# A minibinder for 6,7-dimethyl-8-ribityllumazine synthase

A phenylalanine on one of the target's helices marks this site, beside a strand rich in asparagine. The target is 6,7-dimethyl-8-ribityllumazine synthase from Gammaproteobacteria, and the binder has 68 residues. All structures, and all verdicts on stronger, weaker or unchanged binding, are computed rather than measured.

Target sequence: MNRVQKFSVGIIRTSWYEEKIEIIVNEITKHQNLKCEIIQVPGSLELAQAGKRLLQSKKSPLDALIFCGIVVRGQTSHYELVTTETFRSIGSLALEYPEVRMINNVFCVENKRQLENRIQKNTSNNVEALISSLVNS

Starting binder: QSKKAAIKSLKKFFASFLSNIDPDVNDAEKKILKAFFKQFLKDAKVDPQKALEKMSQFLSKFLKKAKS

Computed backbone of the complex, before any changes:
């Protein structure tokens, strides 16, 4: 272990599409400069509340929350409502805790094929952007 | 200043979300979404909670339209 500093990150992940979600989570946890705590929830509507509970339970502050999920039209009742409420609720939490970096890494797609070759790449880009933001602060 | 920190957080929050929404959205739709993001950042300087609500309403309409 050659690195001294690690950033404290909460990963709040959904339960559906387990194989794909594990790819997403592993893309985050592979970074040695992140100390990750993982919280699993049933679906995307529960993400913000779980994030808030984690923030309230910590003795020392988290540097970031990363929200991970997959919402697929036709496989999710009321796709537009679920997607927009997930966005709204996480955004509202970000306003409440402005010093915590919050990354919305929820994939909202028309079909499962749109996830191919994207969940790993886009997650990597979002994590790298997060790390850069934390280092520069 | 709470408002400045909130705007910084929302910028990162929305940028990460934009990369993951409907990845096969065409160039015209991407342009519309990016333009609305730019306006969102301007609105957030005035009232970040209202800006978030406006963006959420836009997103709902955008997703319904993209369905067809």
């Amino acid at each position: 272990m050659n690195r001294v500093q690690k950033f404290s990150v909460g990963i709040i992940r959904t339960s559906w599409y387990e194989e794909k979600i594990e790819i997403i989570v592993n893309e985050i946890t592979k970074h040695q400069n992140l100390k990750c705590e993982i919280i699993q929830v049933p679906g995307s509507l529960e993400l913000a509340q779980a994030g808030k509970r984690l923030l309230q339970s910590k003795k020392s502050p988290l540097d970031a929350l990363i929200f991970c999920g997959i919402v697929v039209r036709g496989q999710t009742s009321h796709y537009e409502l679920v997607t927009t409420e997930t966005f709204r609720s996480i955004g509202s939490l970000a306003l409440e805790y402005p010093e915590v970096r919050m990354i919305n890494n929820v994939f909202c797609v028309e079909n499962k094929r749109q996830l191919e070759n994207r969940i790993q790449k886009n997650t990597s880009n979002n994590v790298e952007a997060l790390i850069s933001s934390l280092v520069n602060s | 200043q709470s408002k400045k920190a909130a705007i910084k957080s929302l910028k990162k929050f929305f940028a990460s979300f934009l990369s993951n929404i409907d990845p096969d959205v065409n160039d015209a739709e991407k342009k519309i979404l990016k333009a609305f993001f730019k306006q969102f950042l301007k609105d957030a300087k005035v009232d970040p909670q209202k800006a978030l609500e406006k963006m959420s309403q836009f997103l709902s309409k955008f997703l319904k339209k993209a369905k067809s």

Each trial makes substitutions in the parent, the best binder so far. Because they come in groups, explanations are inferences.

## Helix 3 and the target's helical face

Trial 1. What do A6L in helix 1 and S60T and L63K in helix 3 do?

Result: They are computed to be strongly unfavorable, with no reliable pose. The parent's Leu63 rests against target Glu80 and Thr83 and hydrogen-bonds through its backbone to Arg73. Lysine may suit this packing poorly.

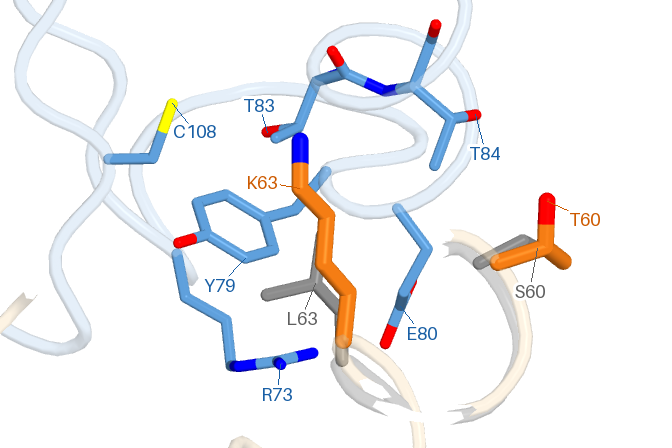
L63K and S60T, overlaid on the parent's pose near target Arg73, Glu80 and Thr84, with old side chains gray, new ones orange and target residues blue. These views use one predicted model apiece and draw its polar contacts as dashes; the text follows the consensus of the predictions, so the two can differ.

Trial 2. What about S9T in helix 1, I21H in the following loop and L63F?

Result: The computed effect is strongly unfavorable, and the binder cannot be placed confidently. The parent's Ser9 and Ile21 only graze the target, so losing the well-packed Leu63 is one possible cause.

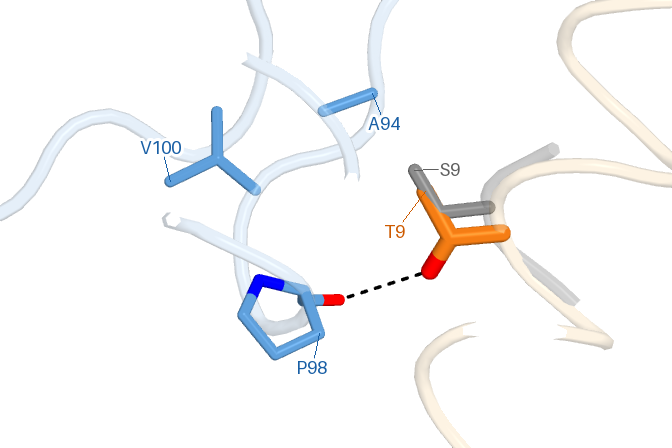
S9T beside target Ala94, Pro98 and Val100.

Trial 3. How do F13L in helix 1 and L52A and L63A in helix 3 fare?

Result: This set is computed to be highly unfavorable, without a dependable pose. The parent's Phe13 and Leu52 both cover target Phe87 and Gly91. All three side chains shrink, probably sacrificing nonpolar packing.

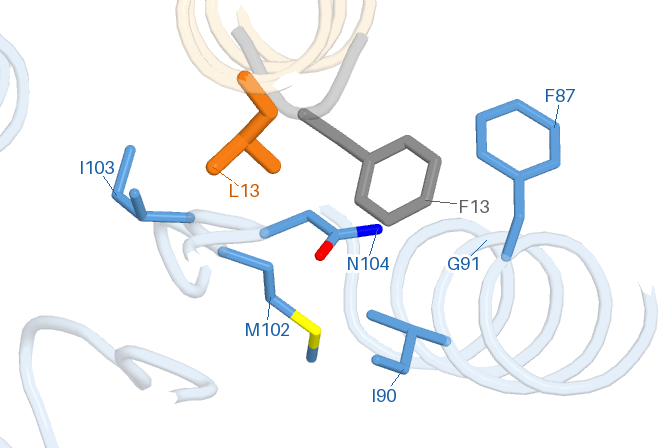
F13L, overlaid on the parent's pose near target Phe87, Ile90 and Asn104.

## Helix 1 and the strand edge

Trial 4. What follows from A5L, F17L and S19N, all in helix 1?

Result: The trio is computed to be unfavorable, and its pose is uncertain. The parent's Phe17 spans target Thr83, Phe87 and Asn104, a space leucine may fill less well.

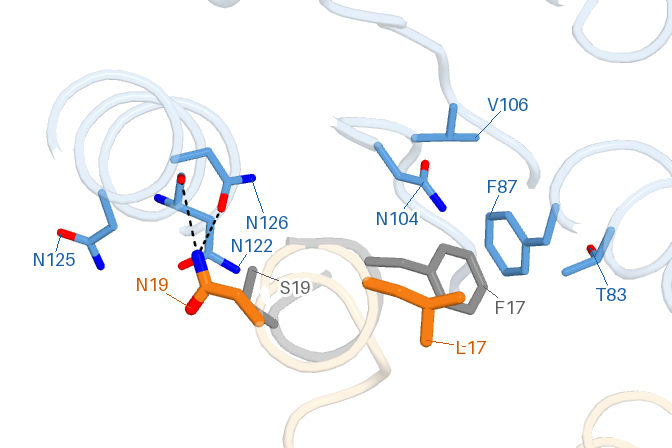
F17L and S19N near target Phe87, Asn104 and Asn122.

Trial 5. What happens with F13I and S19Q, plus S56T and L59V in helix 3?

Result: They are computed to be favorable and give the new parent. Binder Ile13 trades target Gly91 for Met102 while keeping Phe87, Ile90 and Asn104, suggesting that a branched side chain fits between helix and strand. Binder Gln19 adds packing against target Asn122. In helix 3, Thr56 still meets target Arg88, and Val59 keeps Phe87 but loses Thr84.

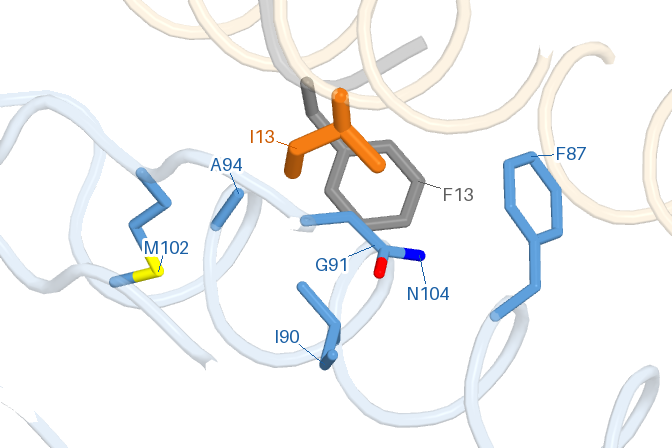
F13I among target Phe87, Ile90, Met102 and Asn104.

Trial 6. How do K8E and K12L in helix 1 behave with S60Y?

Result: The computed change is favorable, and all three carry forward. Binder Glu8 replaces a positive charge near target Arg101, probably relieving repulsion. Where lysine touched only target Ile103, leucine also reaches Arg101, Ala129 and Leu130, a largely nonpolar patch. Serine at binder position 60 scarcely met target Thr84, whereas tyrosine covers Glu80, Leu81 and Thr84.

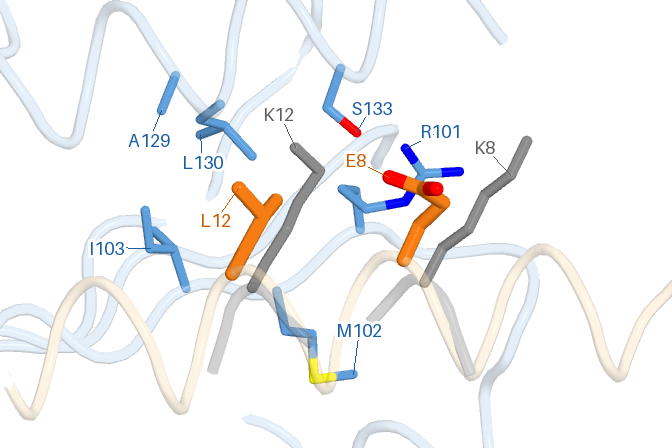
K12L and K8E near target Arg101, Ile103, Ala129 and Leu130.

Trial 7. What do S2Y and F17S do alongside P48I in helix 3?

Result: Together they are computed to be unfavorable. Binder Ser17 gains a hydrogen bond to target Asn104 but loses Thr83, and neighboring packing thins. Binder Tyr2 stays on target Pro98 and Ile48 picks up Leu95, apparently too little to replace the ring.

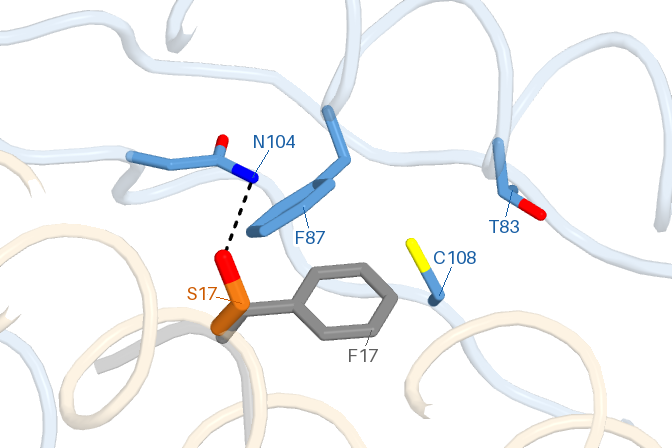
F17S near target Thr83, Phe87 and Asn104.

Trial 8. What comes of A6P, L12V and F14H in helix 1?

Result: These are computed to be strongly unfavorable. The shorter binder Val12 keeps only target Ile103. Binder Pro6 loses target Leu95 and may distort its helix, while His14 sets a more polar ring against target Phe87.

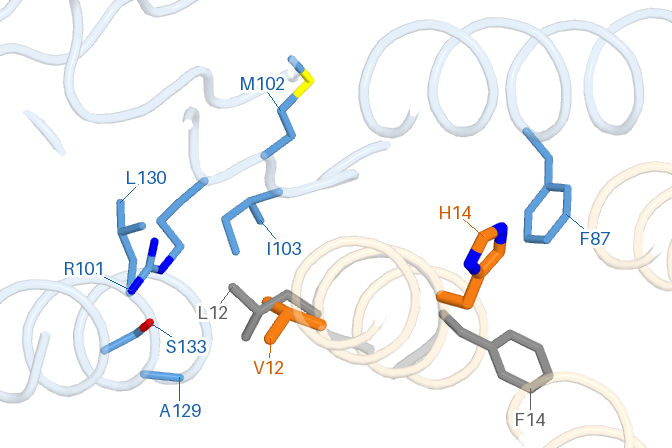
L12V and F14H near target Ile103 and Phe87.

Trial 9. How does F17W combine with D22T and P23A in the loop?

Result: The change is computed to be neutral, so the parent stays. Binder Trp17 keeps an aromatic ring on target Phe87, exchanging Thr83 for Asn104. Both loop positions lose target Gln114, but removing binder Asp22 may ease repulsion from target Glu110.

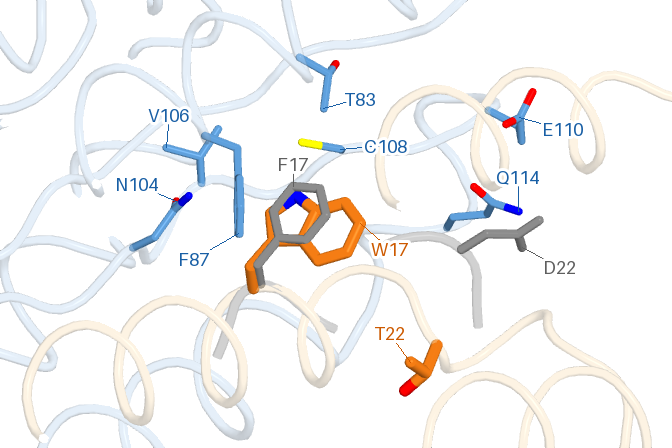
F17W and D22T near target Phe87, Glu110 and Gln114.

Trial 10. What about S16T and F17H, with Q49L in helix 3?

Result: The computed outcome is unfavorable. Binder Thr16 and Leu49 keep their predecessors' contacts. Binder His17 hydrogen-bonds to target Asn104 but loses Thr83, as serine did. Since tryptophan also lost that contact, reduced nonpolar bulk is the likelier explanation.

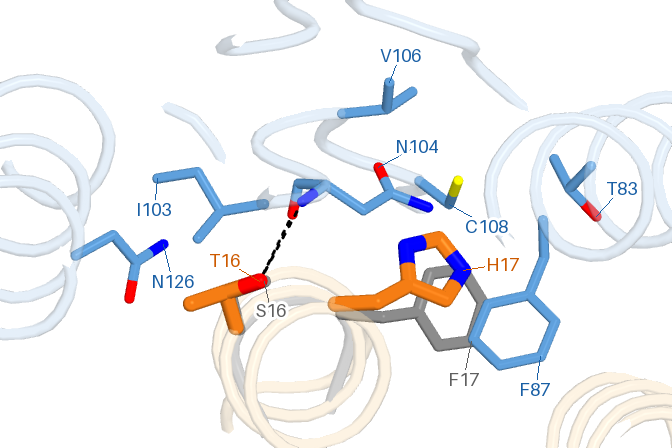
F17H and S16T near target Phe87, Ile103 and Asn104.

## The ends of helix 1 and the loop

Trial 11. What do Q19N, I21L and K67G, near the binder's C-terminus, change?

Result: This combination is computed to be favorable and becomes the parent. Binder Asn19 gives up a hydrogen bond to target Asn125 for one to the backbone of Asn122, while Leu21 preserves a backbone bond to target Arg118. Removing binder Lys67 costs packing on target Arg73 but probably relieves repulsion. Asn19 also appeared in trial 4, so its value may depend on its surroundings.

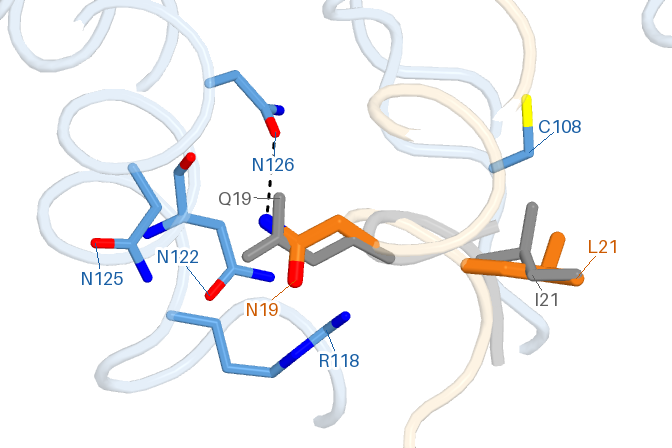
Q19N and I21L near target Arg118, Asn122 and Asn126.

Trial 12. How do S9N and A15I in helix 1 fare with P23A?

Result: They are computed to be unfavorable. Binder Asn9 adds hydrogen bonds to the target backbone at Ala94 and Pro98, and position 15 still makes no stable contact. Binder Ala23 loses target Gln114 and Arg118, yet P23A was tolerated in trial 9, so the contacts offer no clear explanation.

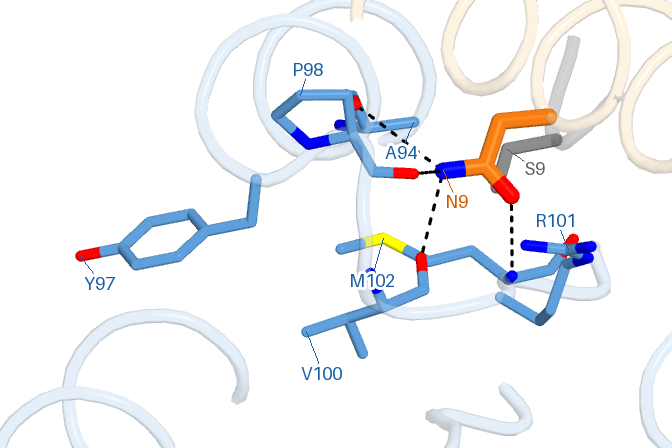
S9N near target Ala94, Pro98, Val100 and Met102.

## The length of helix 1 and its neighbors

Trial 13. What follows from S2K and I13L, with Q49R?

Result: An unfavorable effect is computed. Binder Leu13 loses target Phe87, hinting that branching matters even at equal size. Binder Lys2 loosens from target Pro98, though Arg49 gains a hydrogen bond to target Ser92.

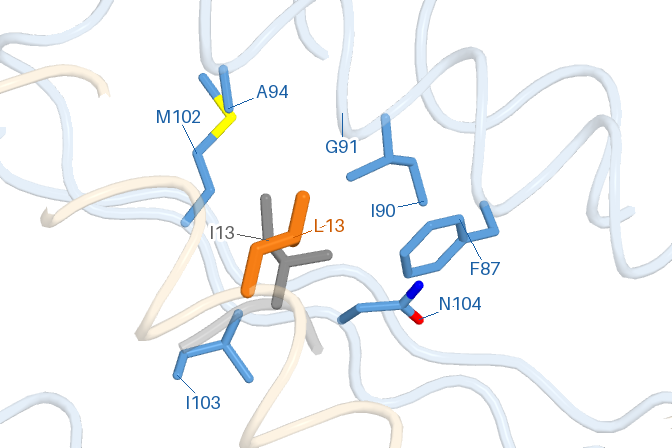
I13L among target Phe87, Ile90 and Met102.

Trial 14. What happens with I13K and F14V, plus K64D in helix 3?

Result: The set is computed to be strongly unfavorable. Binder Lys13 brings a charge into a mostly nonpolar pocket and no longer packs against target Phe87, where Val14 offers less surface than phenylalanine. Binder Asp64 replaces packing on target Glu80 with likely repulsion.

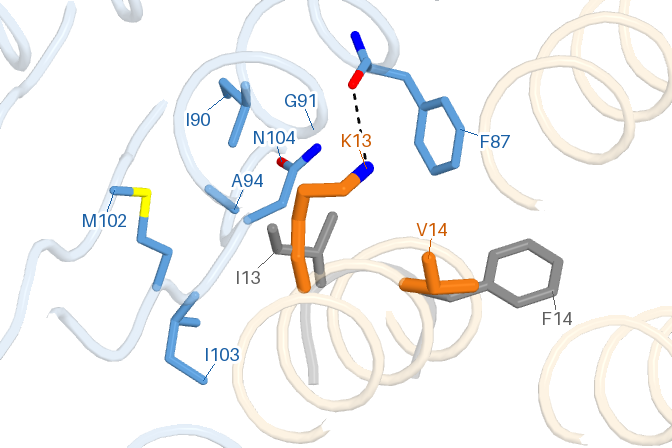
I13K and F14V near target Phe87, Ile90 and Gly91.

Trial 15. What do A5W, A6F and N20P do at opposite ends of helix 1?

Result: Their computed effect is highly unfavorable. The parent's Asn20 hydrogen-bonds to target Asn105, Asn126 and Arg118 and rests on Phe107. Proline, which cannot donate a hydrogen bond, keeps none of this. The new rings reach target Arg101, Ser137 and Ala94 and may displace the helix.

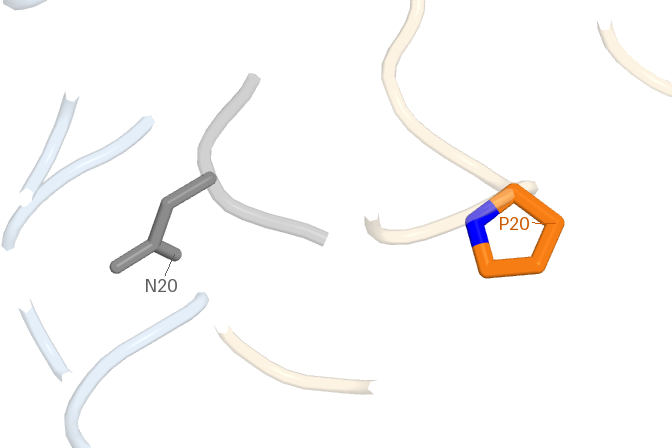
N20P, with the parent overlaid on the new pose and no target residue near enough to draw.

Trial 16. How do L12R, P23V and P48E behave together?

Result: They are computed to be unfavorable. Binder Arg12 hydrogen-bonds to target Ser133 but loses Ala129 and Leu130 and puts a positive charge beside Arg101. Binder Val23 keeps target Arg118 but loses Gln114, while Glu48 gains Leu95.

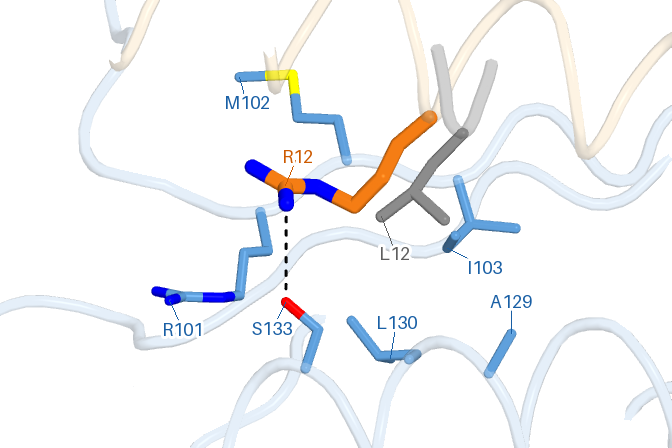
L12R near target Arg101, Ala129, Leu130 and Ser133.

Trial 17. What comes of L10E, L12F and F17M in helix 1, with P23D?

Result: The group is computed to be strongly unfavorable, leaving no trustworthy pose. The parent's Leu10 lies against target Gly91 and Leu95, probably a poor place for a charge. Three other packing residues change too, so the cause is unresolved.

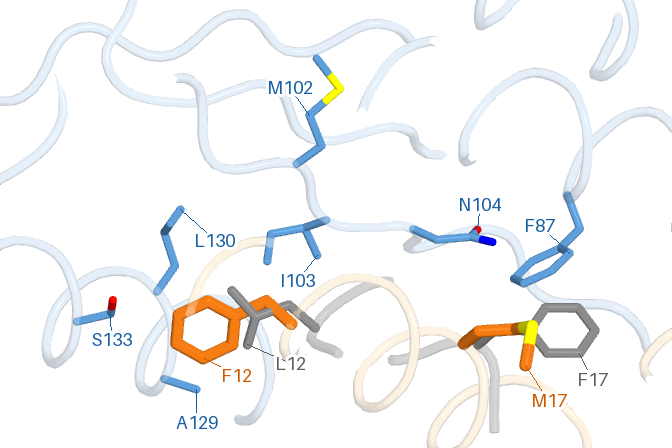
L12F and F17M near target Phe87, Ile103 and Leu130.

Trial 18. What about L12S and N20K, with P48F and A66L in helix 3?

Result: The computed change is strongly unfavorable, and the pose is unreliable. The parent's Pro48 and Ala66 hardly meet the target, so losing Leu12's nonpolar packing and Asn20's hydrogen bonds seems the likelier cause.

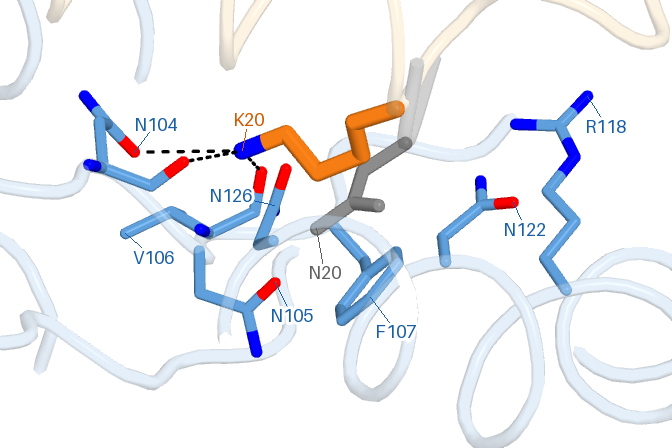
N20K near target Asn105, Phe107, Arg118 and Asn126.

## The whole interface

The best design comes from trial 11 and carries K8E, K12L, F13I, S19N, I21L, S56T, L59V, S60Y and K67G. It is computed to be far more favorable than the start, with a confidently predicted interface.

Final binder: QSKKAAIESLKLIFASFLNNLDPDVNDAEKKILKAFFKQFLKDAKVDPQKALEKMTQFVYKFLKKAGS

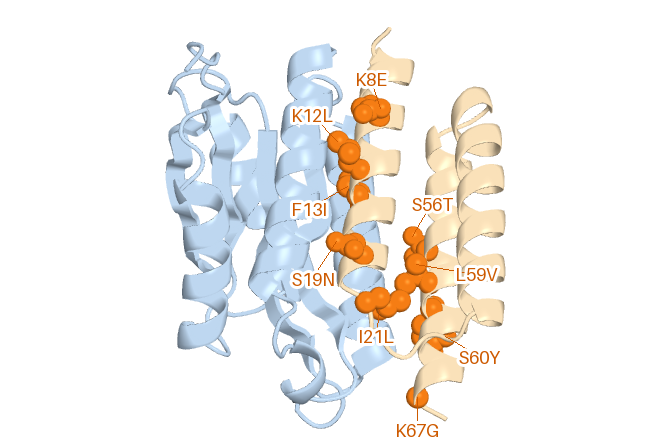
The final complex, with the target pale blue, the binder pale orange and side chains that differ from the start as orange spheres.

The predictions favor nonpolar packing around target Phe87: isoleucine at binder position 13, phenylalanine at 14 and a large aromatic at 17. They favor binder Leu12 over target Ile103, Ala129 and Leu130, Leu10 and Leu52 against Leu95, and Tyr60 and Leu63 near Glu80.

At the polar edge, the preferred models use binder Ser9 and Ser16 to hydrogen-bond to the target backbone, and Asn19 and Asn20 to engage target Asn105, Asn122 and Asn126.

With the caution that no substitution was tested alone, the predictions argue against positive charge near target Arg101 or Arg73, negative charge near Glu80, new prolines in helix 1, and small or charged side chains at binder positions 12, 13, 17 and 63.